The target was a C-type lysozyme inhibitor domain-containing protein from Capnocytophaga, or possibly one domain of it. Its binding site consisted mostly of loops, along with a few strand and helix residues, and mixed exposed hydrophobic side chains with charged ones.

Target sequence: MKKSILWTVFVVLFFSYGYTNAQEQRECIPSNGEMWSSLLQRCVKFEEGVRLDPIDSEQREVFFSLAAFFNADKSKMEVFAEGAPLIMDKKEGNTYQNGKYSYNADKQEFFVDGKLTFRGVKK

Starting minibinder, 64 residues long: QPPRRYAVYIIYRRRGRRYRTIYIEVEEPNLALVFASATARLKDEAERNGPIEEDWIAYVGVLQ

Here is the predicted structure of the unmutated complex.
């Protein structure tokens, strides 16, 4: 058996084992306001994100806010919203999209099915 | 609608203080009741520990 064949198999297995070096999800502490960000691969706090309120929040008795987070190169964002966190891909014009959801990062405007639904909160 | 379990984050601060979070899990049939549970918890915090200057409420997912 040639040594080169054995070496080739070993290298291929090591490349496959690169998946085993994927980050382990550490336990976030909800009582500290922490939640796991799949996009950032770390625990984040709601106050660290971009706060988005419903467009008509001033007219509502009941409303919930969203929080948005961005990866380092701004190629993706993650919105912590009703149901499950949503990861969105950057498109042209500094916008992000995933299916029926879109976000204009310049205006901090969040759309569902083309309808403006949430907006960033100014300080 | 059958009750669902919500993970709810109440973000708040007092004047001149850092943001703090209250985390609760509530099982309710609708979002209005979830919001009512969150605001009741926030009211209790204000009554026990003094007036709150700013707050907002968010929820993430349905727990299994």
């Amino acid at each position: 058996m040639k040594k080169s064949i054995l070496w080739t198999v070993f290298v291929v297995l090591f490349f496959s084992y690169g998946y085993t070096n994927a980050q382990e999800q550490r336990e976030c502490i909800p009582s500290n306001g922490e939640m796991w960000s799949s996009l950032l691969q770390r625990c984040v706090k709601f106050e660290e994100g971009v706060r988005l309120d419903p467009i008509d929040s001033e007219q509502r008795e009941v409303f919930f806010s969203l929080a948005a987070f961005f990866n380092a190169d701004k190629s993706k964002m993650e919105v912590f919203a009703e149901g499950a966190p949503l990861i969105m891909d950057k498109k042209e014009g500094n916008t992000y999209q995933n299916g029926k959801y879109s976000y204009n990062a310049d205006k901090q405007e969040f759309f569902v099915d083309g309808k403006l639904t949430f907006r960033g909160v100014k300080k | 609608q059958p009750p669902r379990r919500y993970a709810v984050y109440i973000i708040y601060r007092r004047r001149g203080r850092r943001y703090r979070t209250i985390y609760i899990e509530v099982e309710e049939p609708n979002l209005a009741l979830v919001f009512a549970s969150a605001t009741a918890r926030l009211k209790d915090e204000a009554e026990r520990n003094g007036p709150i200057e700013e707050d907002w409420i968010a929820y993430v997912g349905v727990l299994q």

The starting binder met the site with three strands, a helix and a loop. Its first two strands lay against the target's Pro30, Gly33, Met35 and Phe46, its helix covered target Val62 through Phe64, and its third strand made a backbone hydrogen bond with target Ser65.

Each step tried one or two substitutions in the working design, meaning the best-ranked binder up to that point. Every structure and effect on binding here was predicted by computation, and none was measured.

The first step was Tyr19Glu/Tyr59Gly, and this variant was predicted to perform far worse than the starting design. Binder Tyr19, in a loop, had rested against target Glu47, while Tyr59 on the third strand had grazed target Ala81 and Gly83. The variant could not be placed reliably on the target. Glutamate may have repelled Glu47, and glycine may have loosened the strand, but their effects could not be separated.

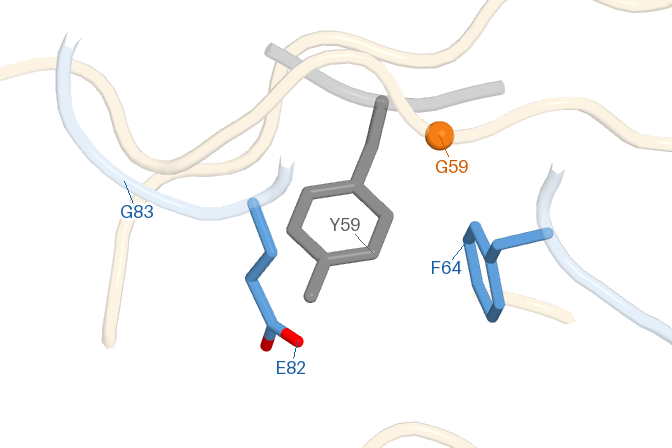
Tyr59Gly, with the old side chain in gray, the new residue in orange, and target Phe64, Glu82 and Gly83 in blue. Dashes in these pictures mark polar contacts in a single prediction; some don't hold up in repeat predictions, and the text doesn't count them.

Next came Tyr23Arg, which was computed to be strongly affinity-reducing. On the binder's second strand, Tyr23 had lain against target Pro30, and with arginine no dependable pose emerged. Aromatic rings pair well with proline, and a flexible, charged chain was probably a poor replacement.

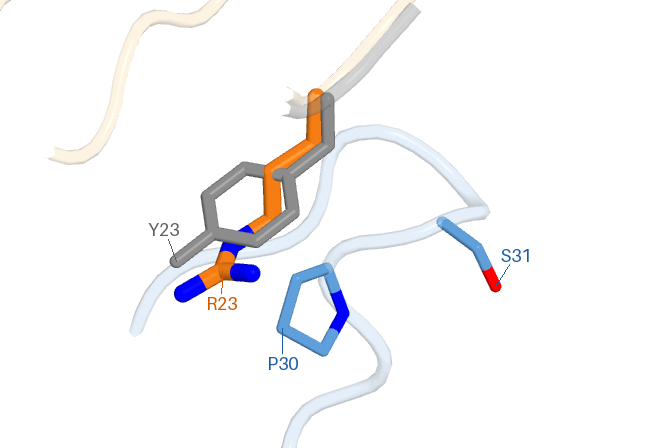
Tyr23Arg near target Pro30 and Ser31, with the variant laid onto the earlier design's pose.

Thr21Leu/Tyr23Leu, when placed in the working design, shifted predicted binding very unfavorably. These second-strand neighbors had touched target Gly33 and Pro30, respectively, and the variant's position on the target was uncertain. Hydrophobic character alone apparently did not satisfy this loop, and the starting design stayed in place.

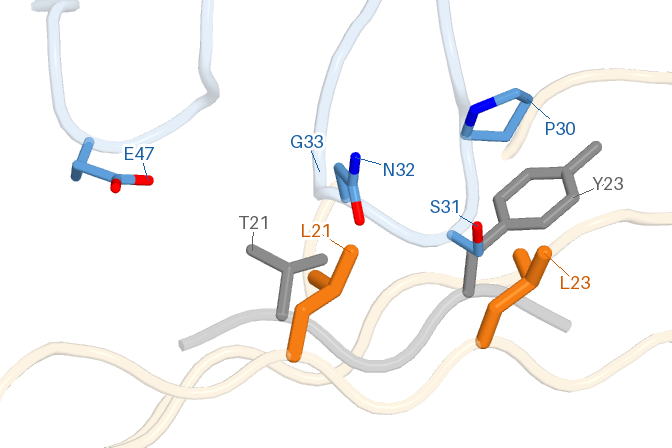
Thr21Leu/Tyr23Leu beside target Pro30 through Gly33 and Glu47.

For Phe35Arg/Asp55Tyr, the predicted call was better. In the binder's helix, Phe35 had contacted target Val62, Phe63 and Phe64. Arginine kept Val62 and Phe64, although it brought a positive charge close to target Arg60. On the third strand, Asp55 had only brushed target Arg51, whereas tyrosine hydrogen-bonded to the backbone of target Glu61. Binder Thr39 and Ile57 also settled against Val62. Fuller coverage of this loop may have outweighed the repulsion, though neither substitution could be credited alone. Both entered the working design.

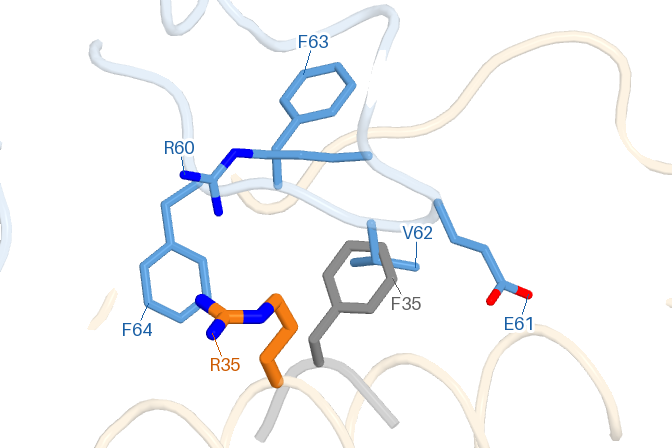
Phe35Arg beside the target loop from Arg60 to Phe64.

Modelled binding under Thr21Tyr/Val34Ile was impaired. Binder Thr21 had by now formed a hydrogen bond to the backbone of target Gly33. Tyrosine traded it for one to target Glu47 while touching Asn32 and Gly33, and Ile34 in the helix met target Phe64 more fully than valine had. Elsewhere, binder Glu54 lost its salt bridge to target Arg51, and binder Tyr59 moved from target Met35 toward Phe64 and Glu82. The new contacts seemingly did not repay the disruption.

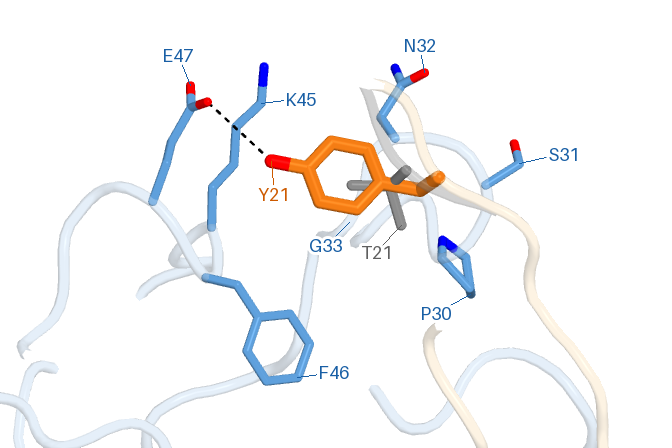
Thr21Tyr near target Asn32, Gly33 and Glu47, with the old binder laid onto the new pose.

The Ile57Leu variant was expected to perform worse than the working design. This third-strand position kept its backbone hydrogen bond with target Ser65 and its contact with Phe64, but no longer reached Val62. Leucine is the same size as isoleucine and branches one carbon farther out, so the difference probably came down to shape.

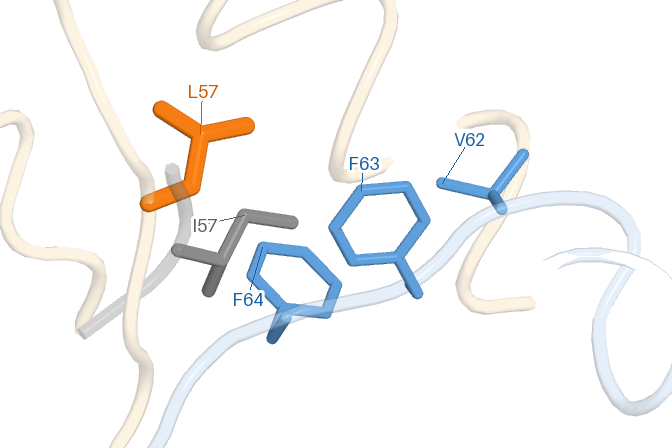
Ile57Leu alongside target Val62, Phe63 and Phe64.

The prediction marked Ile11Lys/Thr21Ser as sharply affinity-reducing. On the binder's first strand, Ile11 had leaned on target Phe46, and lysine instead formed a salt bridge with Glu47. Serine at binder position 21 retained a hydroxyl but held no stable contact, giving up threonine's grip on target Gly33. A new charge pair was apparently too little to offset these losses.

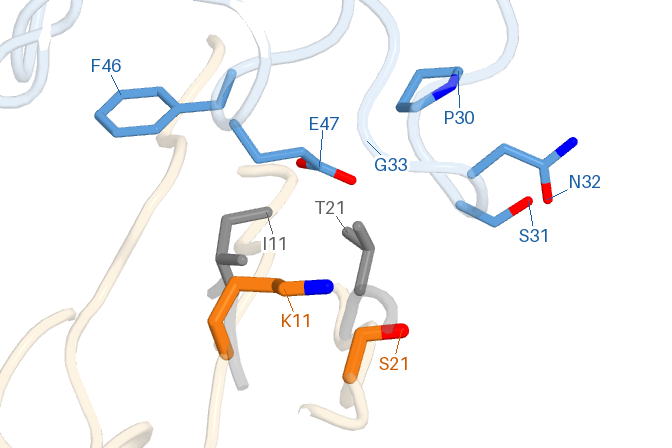
Ile11Lys/Thr21Ser with target Pro30 through Gly33, Phe46 and Glu47.

Introducing Ile11Val/Ala58Lys moved computed binding far in the unfavorable direction. Binder Ile11 and Ala58, on the first and third strands, had both touched target Phe46, and the variant had no trustworthy pose. Shortening one side chain and making the other long and charged plausibly spoiled the nonpolar surroundings of that ring.

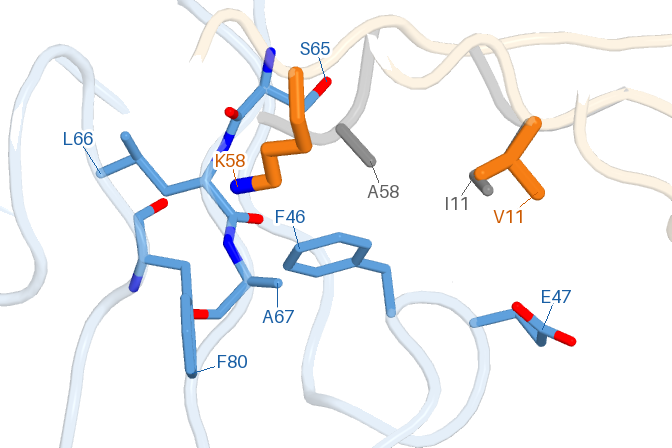
Ile11Val/Ala58Lys near target Phe46, Ser65 and Phe80, with the variant laid onto the earlier design's pose.

For Tyr59Met/Val60Trp, the computed verdict was worse. In the working design, binder Tyr59 sat among target Met35, Phe46, Phe80 and Ala81, binder Val60 touched target Phe64, and both hydrogen-bonded to the backbone of target Gly83. The replacements roughly swapped roles, with Met59 against Phe64 and Glu82, and Trp60 against Met35, Phe46 and Phe80. The hydrophobic cluster was still covered, but the bonds to Gly83 were gone, which may explain the decline.

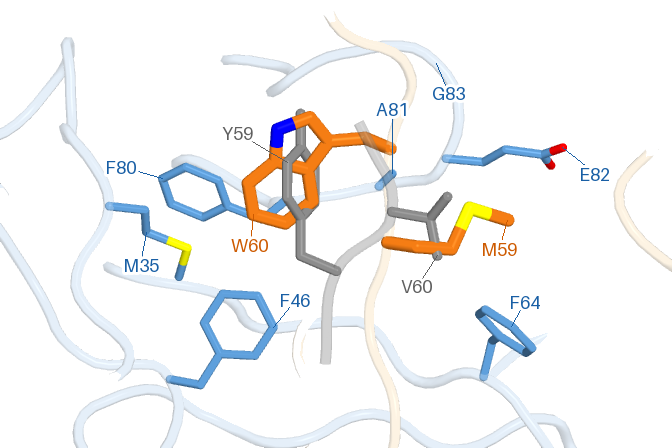
Tyr59Met/Val60Trp among target Met35, Phe46, Phe64 and Phe80 through Gly83.

Under Tyr19Gly/Thr21Gly, predicted binding was severely impaired. The glycines removed the binder side chains that had met target Glu47 and Gly33, and no convincing complex emerged. Lost contact and a floppier backbone could both have contributed.

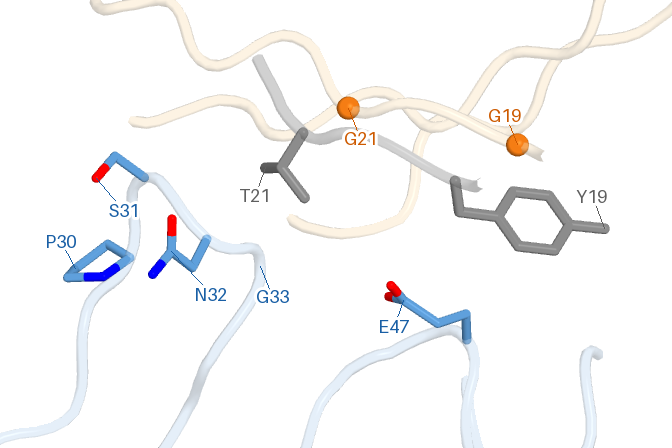
Tyr19Gly/Thr21Gly opposite target Pro30 through Gly33 and Glu47.

The Tyr59Lys variant was modelled as performing far worse than the working design. It could not be positioned with confidence, so lysine's contacts were unknown. The likely trouble was putting a charge where the binder's aromatic ring had nestled among target Met35, Phe46 and Phe80.

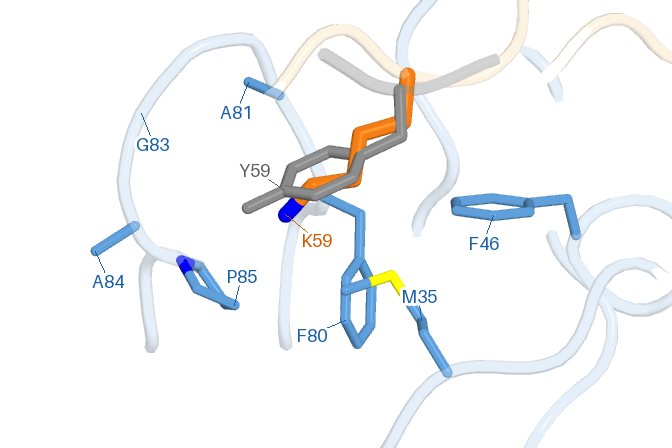
Tyr59Lys with target Met35, Phe46, Phe80 and Gly83.

Tyr55Glu was predicted to be affinity-enhancing. The binder gave up tyrosine's hydrogen bond to target Glu61, and glutamate only skimmed target Arg51, so its own contacts did not explain the gain. The benefit may have been indirect: binder Arg35 escaped the close approach to target Arg60's charge and hydrogen-bonded to the backbones of Arg60 and Phe63, although it and binder Thr39 left target Val62. Glu55 joined Arg35 in the working design.

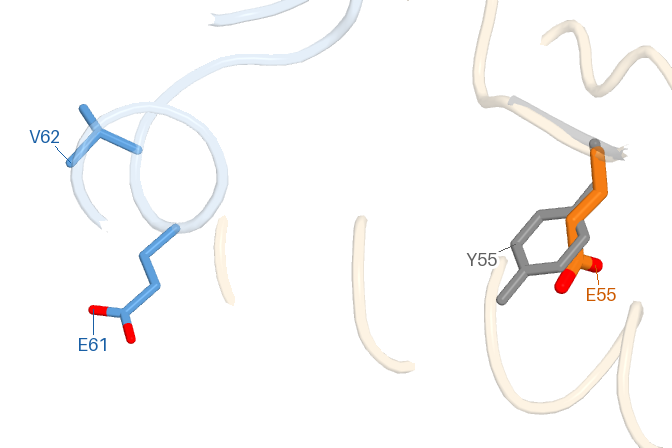
Tyr55Glu near target Glu61 and Val62.

Thr39Arg, placed in this new working design, shifted expected binding very unfavorably. Neither residue at this helix position held a lasting contact with the target, so no direct interaction accounted for the result. Farther away, binder Thr21 lost its contacts with target Ser31 and Asn32 and its hydrogen bond to Gly33, suggesting a change in how the binder sat.

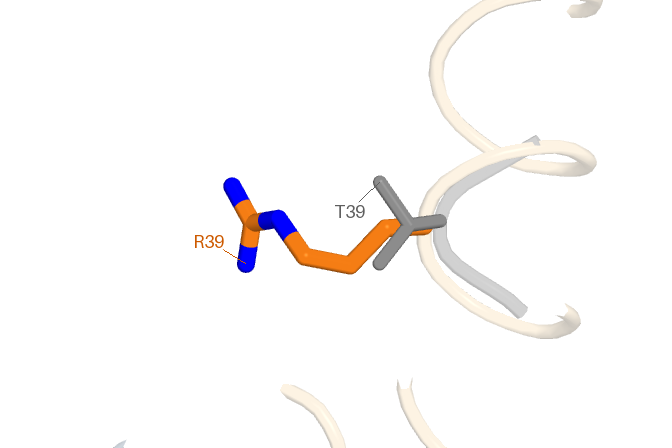
Thr39Arg, with no target residue close enough to be drawn.

For Thr21Val, the predicted call was far worse. Valine nearly matches threonine in shape but has a methyl in place of the hydroxyl. It still touched target Asn32 and Gly33, yet lost Ser31 and the hydrogen bond to Gly33's backbone. Binder Tyr59 also slipped off target Met35 and Phe46. This single substitution suggested that the hydroxyl helped align the wider interface.

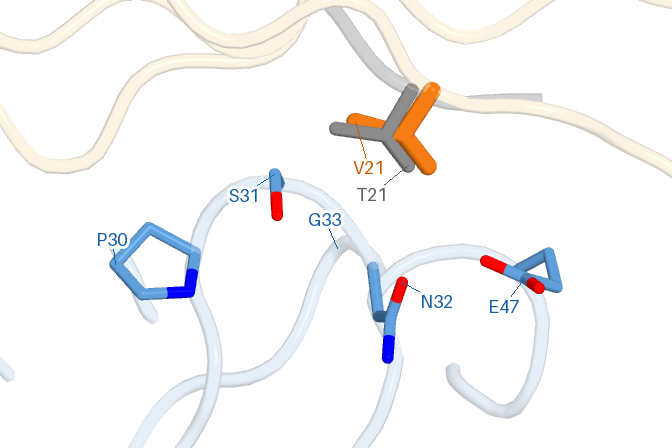
Thr21Val beside target Pro30 through Gly33 and Glu47.

Tyr23Arg was then tried in the Arg35/Glu55 background, and modelled binding was greatly impaired. Arginine did reach target Pro30, as tyrosine had, but binder Thr21 and Arg35 lost their hydrogen bonds to the backbones of target Gly33 and Arg60, respectively. Merely touching the proline seemed insufficient without the ring's flat, rigid face.

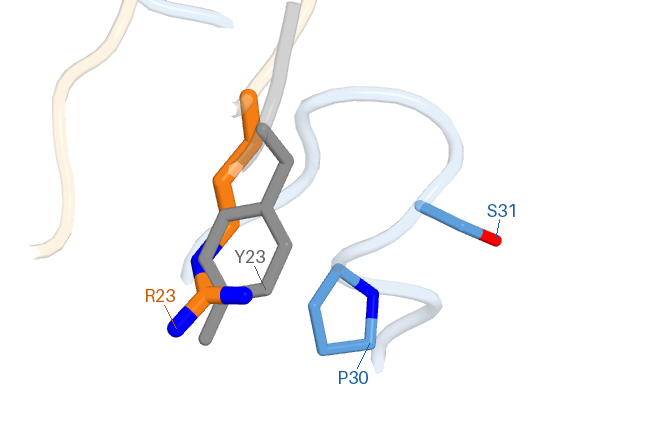
Tyr23Arg next to target Pro30 and Ser31.

Against the target, the Leu31Glu variant was predicted to fare far worse than the working design. From the binder's helix, Leu31 had pressed against target Phe64 and Glu82, and the variant yielded no reliable placement. A carboxylate was presumably unwelcome beside both a hydrophobic ring and another negative charge.

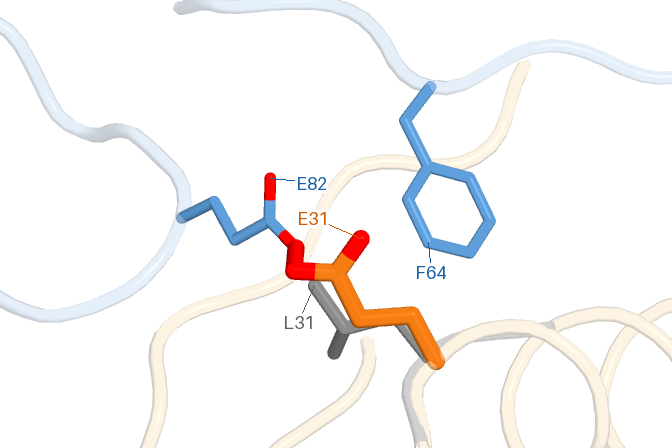
Leu31Glu facing target Phe64 and Glu82.

Glu55Phe was computed to be affinity-enhancing. Where glutamate had made only glancing contact with target Arg51, phenylalanine lay against target Glu61 and Val62, and binder Ile11 gained contact with target Glu47. Binder Arg35 returned to Val62 and to the vicinity of target Arg60's charge, giving up its hydrogen bonds to the target backbone. The added nonpolar contact may have outweighed that cost, and Phe55 was kept.

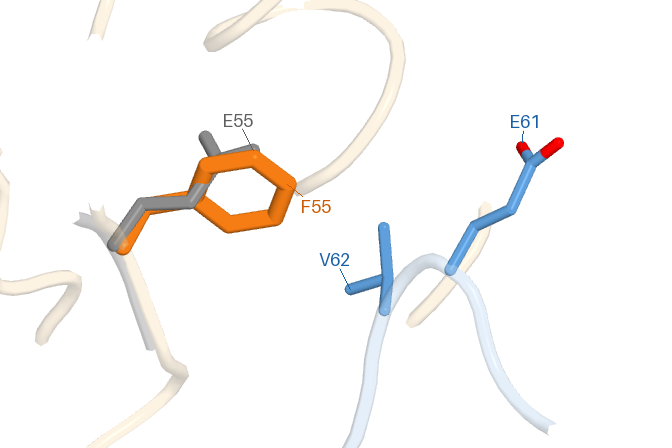
Glu55Phe beside target Glu61 and Val62.

That made Phe35Arg/Asp55Phe, written relative to the start, the best design of the series. It ranked far above the starting binder, and its interface was predicted with confidence.

Final sequence: QPPRRYAVYIIYRRRGRRYRTIYIEVEEPNLALVRASATARLKDEAERNGPIEEFWIAYVGVLQ

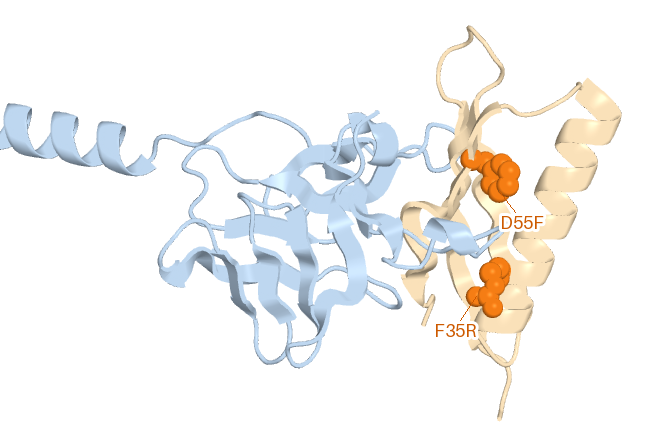
The whole final complex, with the target in pale blue, the binder in pale orange and the Phe35Arg/Asp55Phe side chains as orange spheres.

Taken together, the predictions favored a binder whose third strand hydrogen-bonded to the target backbone at Phe63, Ser65 and Gly83. Along that strand, they preferred isoleucine at 57 against target Val62 and Phe64, and tyrosine at 59 among target Met35, Phe46 and Phe80. The best design also kept nonpolar Ile11 and Ala58 around target Phe46, Leu31 and Val60 against target Phe64, and Glu54 paired with target Arg51. On the second strand, the predictions favored threonine at 21, with its hydroxyl available to target Gly33, and an aromatic ring at 23 over target Pro30.

The predicted gains came at binder positions 35 and 55, near the target's Arg60 to Phe64 loop. Arginine at 35 was never tested alone. At 55, phenylalanine ranked above glutamate and glutamate above tyrosine, so aromatic character by itself did not explain the preference. The predictions argued against charges at binder positions 23, 31 and 59, arginine at 39, and substitutions that sacrificed hydrogen bonds to the backbone of target Gly33 or Gly83, even when new contacts formed in return.